# Side-chain recognition between a minibinder and a MarR-type protein

The target, an HTH MarR-type domain-containing protein from Streptomycetaceae: MARALELPNYIGHLIRRAEQVHTALWAQHVSREITSQKFAILNALSRDPGVDQRTLGRLTSLDRSTVNLMVRRLTDQALVSQVRDEEDRRRTLLSLTDEGAALLDSLIAPAERINELLLRSLPEGERAIAVDILSRLASLDEGSLRGRA

The starting design, a 66-residue minibinder: SLEEEKAEVFTELLGMSDVDSIDEFIDKLYDRILEAIKAGILTDLEAEQYVQELKVEYFEKKAASQ

Modelled complex:
Amino acid sequence: MARALELPNYIGHLIRRAEQVHTALWAQHVSREITSQKFAILNALSRDPGVDQRTLGRLTSLDRSTVNLMVRRLTDQALVSQVRDEEDRRRTLLSLTDEGAALLDSLIAPAERINELLLRSLPEGERAIAVDILSRLASLDEGSLRGRA
Amino acid sequence: SLEEEKAEVFTELLGMSDVDSIDEFIDKLYDRILEAIKAGILTDLEAEQYVQELKVEYFEKKAASQ
């Protein structure tokens, strides 16, 4: 008999399943065209216009390759604009277009609603603990993970 | 069928993974993903899911070859 993990209690599986639930709720209630990752980029640029891709990755907690792909796609959709940094010509600075800002504005209330829906699925006394646990796991970086290899 | 077309796109994208860095991999697959979205084969969400799966496959392949 082949070796197998007991998936229902495996934390990696639980994380994957929770992301699937959030993704389904997002597609159903927020947008099928603008994914939650693209939303994070639009939201970050609304708060901090004129940042480069490296800074955007830090603000959104997305890796560099993901940010690169998302920015290319959002630019192709005319939702993000890029201008060369006059002070450092190796960089481009990113901001929302008027269309990108309008689209973001339409997505905020639906995004808040699915966040509330997820939290309300938990007993009220457990909501703060769940956020704390998820925040702790989400704060791990590649350096701490590499130390375990 | 649409499901068969999606599977063919994934296989094609995976075939682009024999490169030295994840950045190079993303550069190679971008135009094909954009074409699949424009053709209605993949939604933006499905394309992001494919890229996430392809990145996992890429790094597993690199780890196994080290």
């Amino acid at each position: 008999m082949a070796r197998a993990l007991e998936l229902p209690n495996y934390i990696g599986h639980l994380i994957r399943r929770a992301e699937q639930v959030h993704t389904a709720l997002w597609a159903q209630h927020v947008s099928r065209e603008i994914t939650s990752q693209k939303f994070a980029i639009l939201n970050a640029l609304s708060r901090d216009p004129g940042v480069d891709q490296r800074t955007l990755g830090r603000l959104t907690s997305l890796d560099r390759s993901t940010v690169n792909l998302m920015v290319r796609r959002l630019t192709d959709q005319a939702l993000v604009s890029q201008v060369r940094d006059e002070e450092d010509r190796r960089r481009t600075l990113l901001s929302l277009t008027d269309e990108g800002a309008a689209l973001l504005d339409s997505l905020i209330a639906p995004a808040e609603r699915i966040n509330e829906l997820l939290l309300r699925s938990l007993p009220e006394g457990e909501r703060a603990i769940a956020v704390d646990i998820l925040s702790r796991l989400a704060s791990l970086d590649e350096g701490s993970l590499r130390g375990r290899a | 069928s649409l499901e068969e077309e999606k599977a063919e796109v994934f296989t094609e994208l995976l075939g682009m993974s024999d490169v030295d860095s994840i950045d190079e991999f993303i550069d190679k697959l971008y135009d094909r993903i954009l074409e699949a979205i424009k053709a209605g084969i993949l939604t933006d969400l499905e394309a992001e899911q494919y890229v996430q799966e392809l990145k996992v496959e890429y790094f597993e392949k690199k780890a196994a070859s080290q």

The site centered on a helical stretch of the target from R64 to D76, together with loop residues D63 and T35 and helical residues T23 and K38. It was rich in basic and hydroxyl side chains, with nonpolar surface at L69 and M70. The binder met it with its second and third helices.

All structures were computed, and every effect reported here rests on a prediction of the interface rather than a measurement. Each mutant was built on, and compared with, the best design so far, called the reference.

## 1. L to R at position 14

Taken alone, this mutation was predicted to tighten binding. Position 14 lay in the binder's first helix, and neither leucine nor arginine kept a steady contact with the target, so the contacts did not explain the gain. R14 was carried forward.

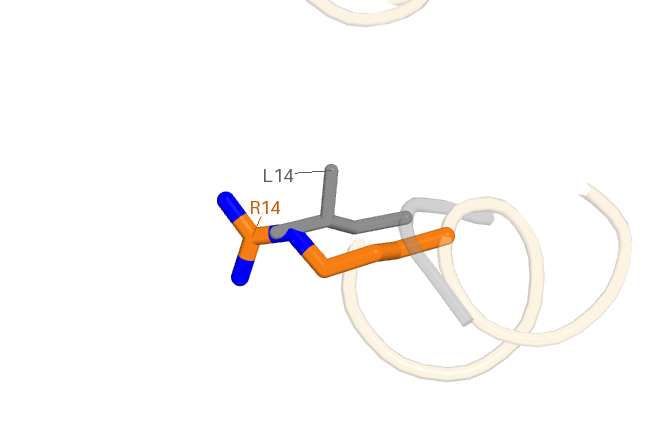
L to R at binder position 14, with no target residue near enough to draw; close-ups show the old side chain in gray, the new in orange and target residues in blue. Throughout, dashed lines are the polar contacts of just the one model drawn; the discussion ignores those that don't recur across predictions.

## 2. V to N at position 51

Assessed against the target, this mutant showed a large loss in predicted affinity. V51, in the third helix, had rested against target L69, and with asparagine no reliable binding mode emerged. In this setting, a polar amide was probably a poor substitute for the nonpolar contact. V51 stayed.

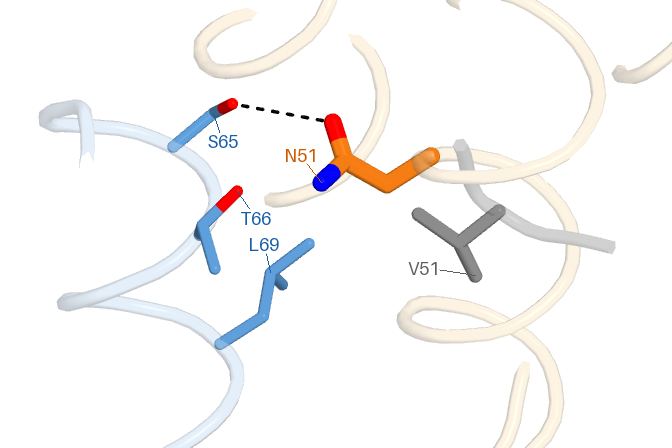
V to N at binder position 51, with target S65, T66 and L69.

## 3. K to W at position 55

Introduced into the third helix, tryptophan severely compromised predicted affinity. K55 had formed a salt bridge with target D63 and hydrogen bonds with S65 and T66. An indole ring cannot replace that charge pairing, and here it apparently offered too little in return, since the complex could not be modelled with confidence.

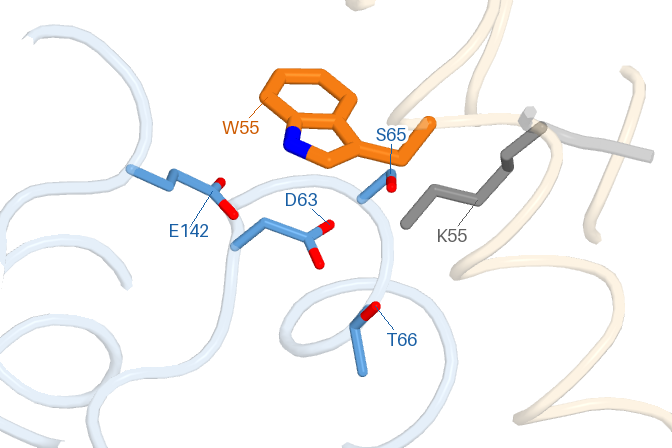
K to W at binder position 55, with target D63, S65, T66 and E142.

## 4. I to L at position 37 and V to N at position 51

The predicted outcome for this pair, relative to the reference, was a large loss. I37, in the second helix, had only grazed target R73, while V51 had lain against L69. The mutant had no dependable placement, but N51 alone had already produced that result, so the effect of L37 remained unknown.

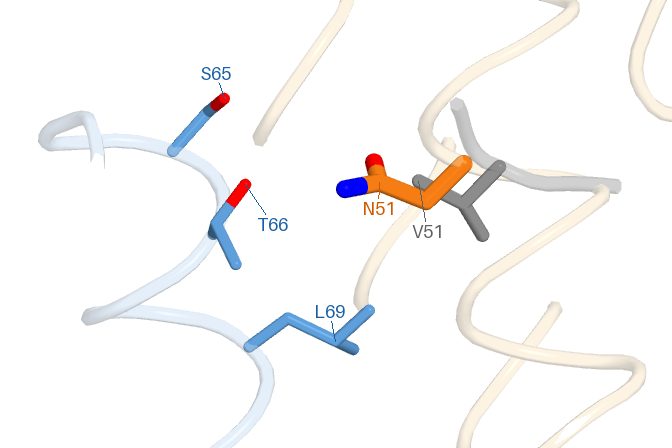
V to N at binder position 51, with target S65, T66 and L69.

## 5. Y to N at position 30

The computed verdict on this mutant was a greatly impaired binder. From the second helix, Y30 had packed against target L69, R72 and R73, and had hydrogen-bonded to D76 and the backbone of both arginines. The much shorter asparagine presumably could not span that surface, and the model settled on no convincing complex.

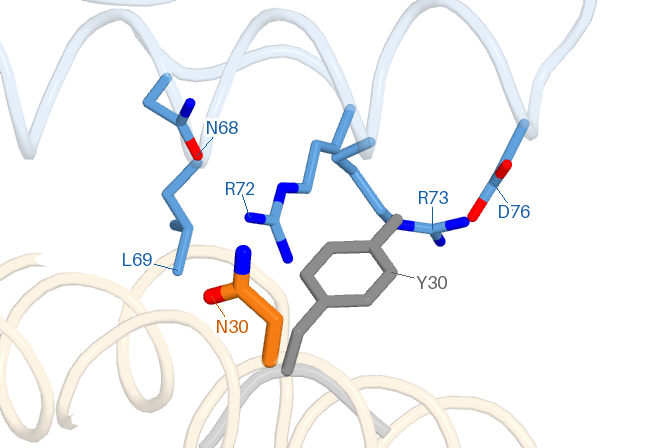
Y to N at binder position 30, overlaid on the reference pose with target N68, L69, R72, R73 and D76.

## 6. I to Y at position 26 and D to Q at position 27

Taken together, these mutations were predicted to weaken binding greatly. In the second helix, I26 had contacted target L69 and D27 had formed a salt bridge with R72. The mutant's position on the target was uncertain. Tyrosine's bulk or the loss of aspartate's charge could have been responsible, but neither was tested separately.

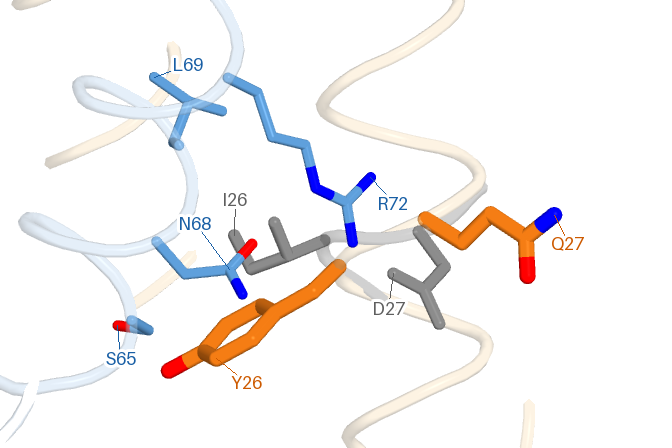
I to Y at binder position 26 and D to Q at position 27, overlaid on the reference pose with target S65, N68, L69 and R72.

## 7. I to V at position 22

This mutant showed a steep drop in computed affinity and no reliable docking arrangement. I22, in the second helix, had only brushed target R64 and S65, too little to explain such a response to losing one methylene group. It may instead have supported the binder's own packing.

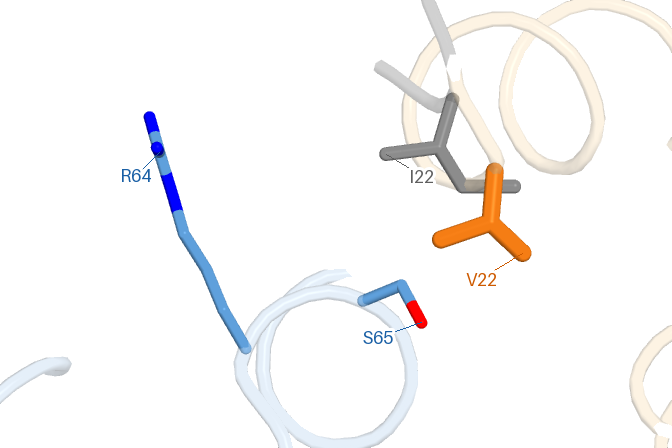
I to V at binder position 22, with target R64 and S65.

## 8. I to D at position 22 and L to E at position 45

Introduced together, these acidic residues badly compromised predicted affinity, leaving no well-defined complex. I22 had skirted target R64 and S65, and L45, in the third helix, had packed against T23 and T35. Carboxylates are costly to shield from water, which might have mattered at either position. The reference kept both aliphatic residues.

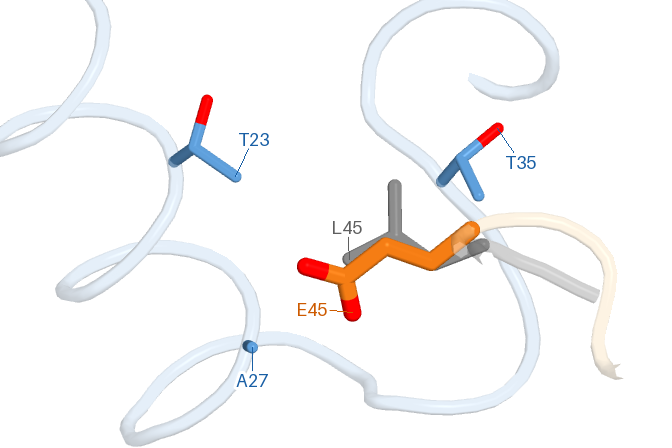
L to E at binder position 45, with target T23, A27 and T35.

## 9. E to Y at position 48

Against the reference, the modelled outcome was a large loss. E48, in the third helix, had hydrogen-bonded to target T35, packed against T35 and M70, and formed a salt bridge with target K38. Tyrosine put a bulky neutral ring in place of the carboxylate, probably disrupting this arrangement, and no credible binding mode was found.

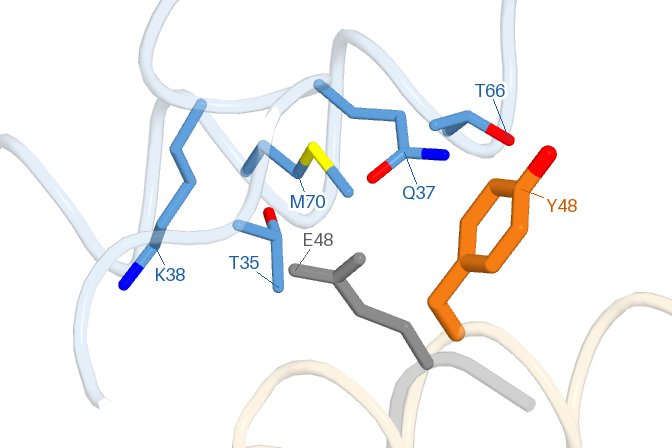
E to Y at binder position 48, with target T35, Q37, K38, T66 and M70.

## 10. Y to N at position 30 and K to W at position 55

The predicted verdict on this pair was an improved binder. N30 gave up tyrosine's contacts with target R72, R73 and D76, kept one with L69, and hydrogen-bonded to N68 and the backbone of S65. W55 exchanged lysine's salt bridge and hydrogen bonds for packing against target D63, R64 and S65.

Neighboring contacts also moved. Binder I26 shifted from target L69 to R64 and N68, and binder D31 replaced D27 as the partner of target R72. Each mutation had been very unfavorable alone, so the two probably supported a slightly different seating that neither could sustain separately. Both were carried forward.

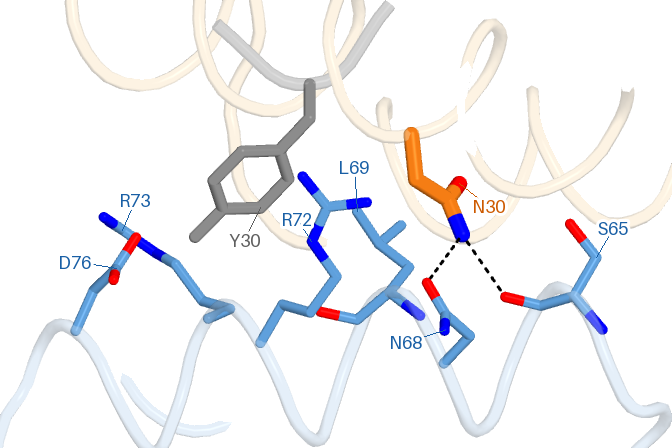
Y to N at binder position 30, with target S65, N68, L69, R72, R73 and D76.

## 11. E to M at position 48

Taken alone, this mutation was predicted to bind far less tightly than the new reference. E48 had hydrogen-bonded to target T35 and Q37, paired with target K38, and packed against T35 and M70. Methionine merely rested on Q37.

The links from binder K38 to target D76, binder L45 to target T23 and binder Q52 to target Q37 also disappeared. Length and flexibility were apparently not enough without the carboxylate.

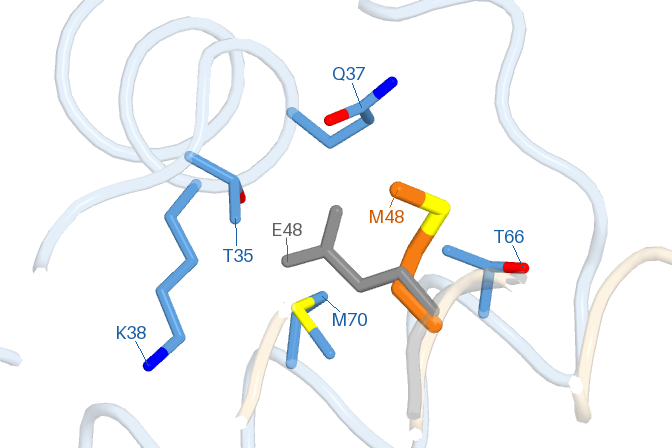
E to M at binder position 48, with target T35, Q37, K38, T66 and M70.

## 12. L to Q at position 34

This mutant registered a large loss in predicted affinity and could not be placed confidently. L34, in the second helix, had packed against target L69, R72 and R73. Arginine has a nonpolar stem beneath its charged tip, so this patch probably suited leucine better than a polar amide.

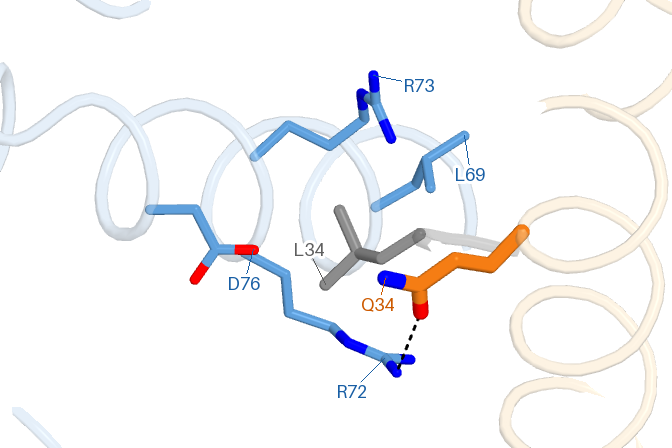
L to Q at binder position 34, with target L69, R72, R73 and D76.

## 13. K to F at position 38

Introduced into the second helix, phenylalanine sharply reduced expected affinity, and the bound arrangement became uncertain. Binder K38 had formed a salt bridge with target D76. A neutral ring offered that carboxylate neither a countercharge nor a conventional hydrogen bond, which likely explained the loss.

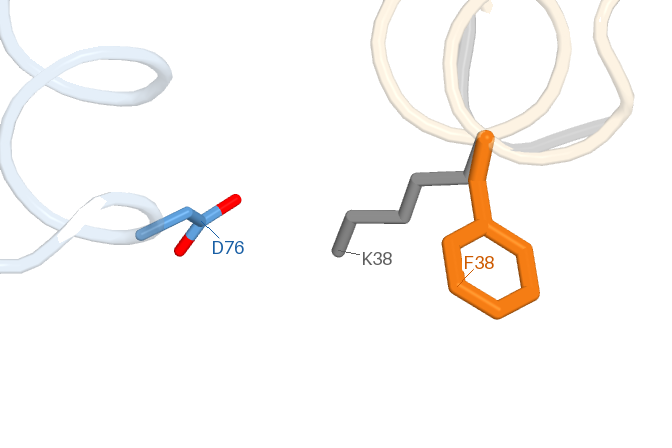
K to F at binder position 38, overlaid on the reference pose with target D76.

## 14. V to N at position 51

With the reference now carrying N30 and W55, the predicted outcome was a gain. V51 had packed against target S65, T66 and L69. N51 stayed against S65 and L69 while hydrogen-bonding to both the side chains and the backbone of S65 and T66. Binder D44 gained packing against target K38, although binder Q52 lost its hydrogen bond to Q37 and W55 its contact with R64.

The same mutation had been very unfavorable in mutant 2. The revised seating probably brought the amide within reach of partners that repaid its removal from water. N51 was carried forward.

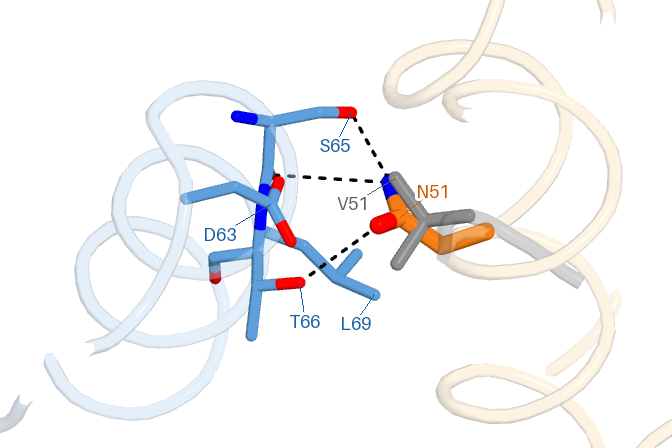
V to N at binder position 51, with target D63, S65, T66 and L69.

## 15. W to K at position 55

The computed verdict on this reversion was a much weaker binder. W55 had lain against target D63 and S65. Lysine still touched D63 and regained its salt bridge there and its hydrogen bond to T66, but binder N51 lost its hydrogen bonds to T66 and to the backbone of S65. Tryptophan's value thus seemed to lie partly in holding N51 in position.

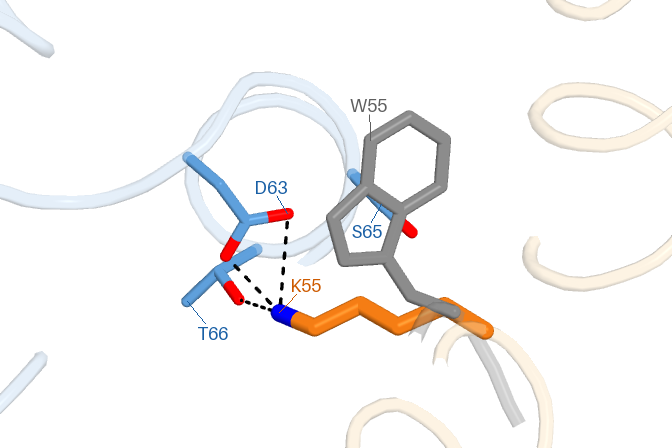
W to K at binder position 55, with target D63, S65 and T66.

## 16. L to Q at position 45 and W to K at position 55

Taken together, these mutations were predicted to bind less tightly than the reference. L45 had packed against target T23 and T35, whereas glutamine made only glancing contact with these and A27. K55 again paired with target D63 and hydrogen-bonded to T66, while binder N51 lost its backbone hydrogen bonds and its packing against S65.

The loss was smaller than with K55 alone, so Q45 may have softened it, although its own contacts did not show how. Neither mutation was kept.

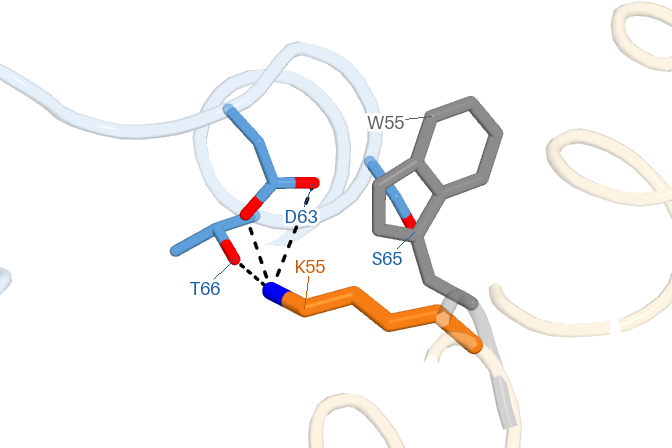
W to K at binder position 55, with target D63, S65 and T66.

## 17. K to Y at position 38 and E to L at position 48

This mutant showed a large loss in modelled affinity. Y38 packed against target D76 and hydrogen-bonded to it in place of the salt bridge. L48 touched only target Q37, giving up glutamate's hydrogen bonds to T35 and Q37 and its packing against T35 and M70. Packing of binder D44 on target K38 and of binder L45 on target T23 also vanished.

The mutations could not be weighed separately, but the result agreed with earlier losses on removing either charge. The reference stood.

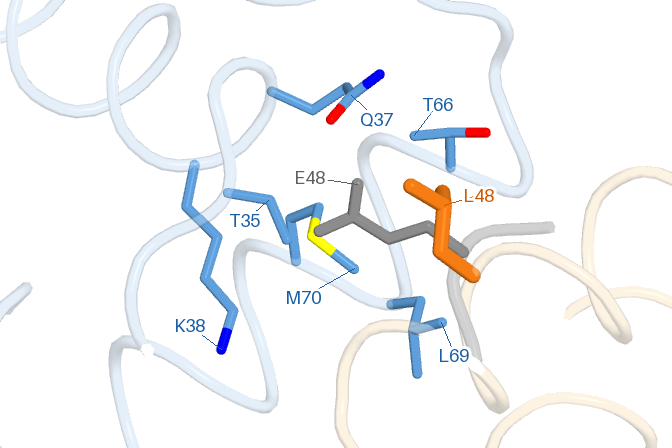
E to L at binder position 48, with target T35, Q37, K38, T66, L69 and M70.

## What the target favored

The best design was mutant 14, which carried R14, N30, N51 and W55. Its interface was modelled with confidence, and its predicted binding was far better than that of the starting design.

Its sequence: SLEEEKAEVFTELRGMSDVDSIDEFIDKLNDRILEAIKAGILTDLEAEQYNQELWVEYFEKKAASQ

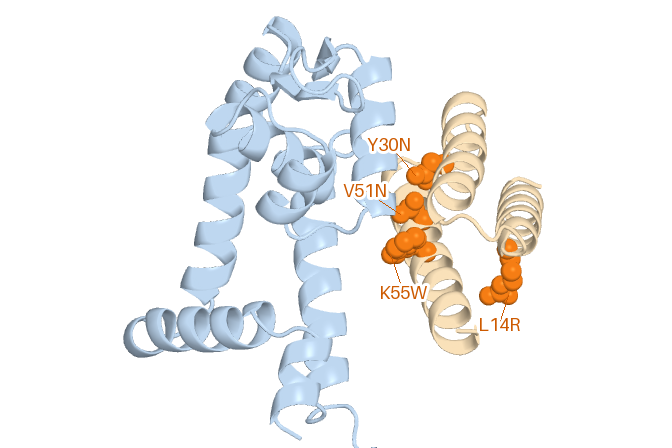
The final complex, with the target in pale blue, the binder in pale orange and the side chains that differ from the start as orange spheres.

Around target D63 to L69, the predictions favored short amides at binder positions 30 and 51, hydrogen-bonded to backbone and polar side chains, with tryptophan at position 55 against D63 and S65. These worked as a set: N30 and W55 helped only together, and N51 only once they were present.

The models also favored leucine at binder position 34 against target L69 and the stems of R72 and R73, lysine at position 38 opposite target D76, and glutamate at position 48 beside target T35 and Q37. Binder D23, D31 and D44 supplied salt bridges to target R64, R72, and K38 and R73, respectively, though none was mutated. Binder I26 packed near target N68 and L45 against T23 and T35, but the evidence that either was required remained inconclusive.

The predictions argued against nonpolar or aromatic replacements at binder positions 38 and 48, an amide at position 34, shortening I22, and introducing N30, N51 or W55 without its partners.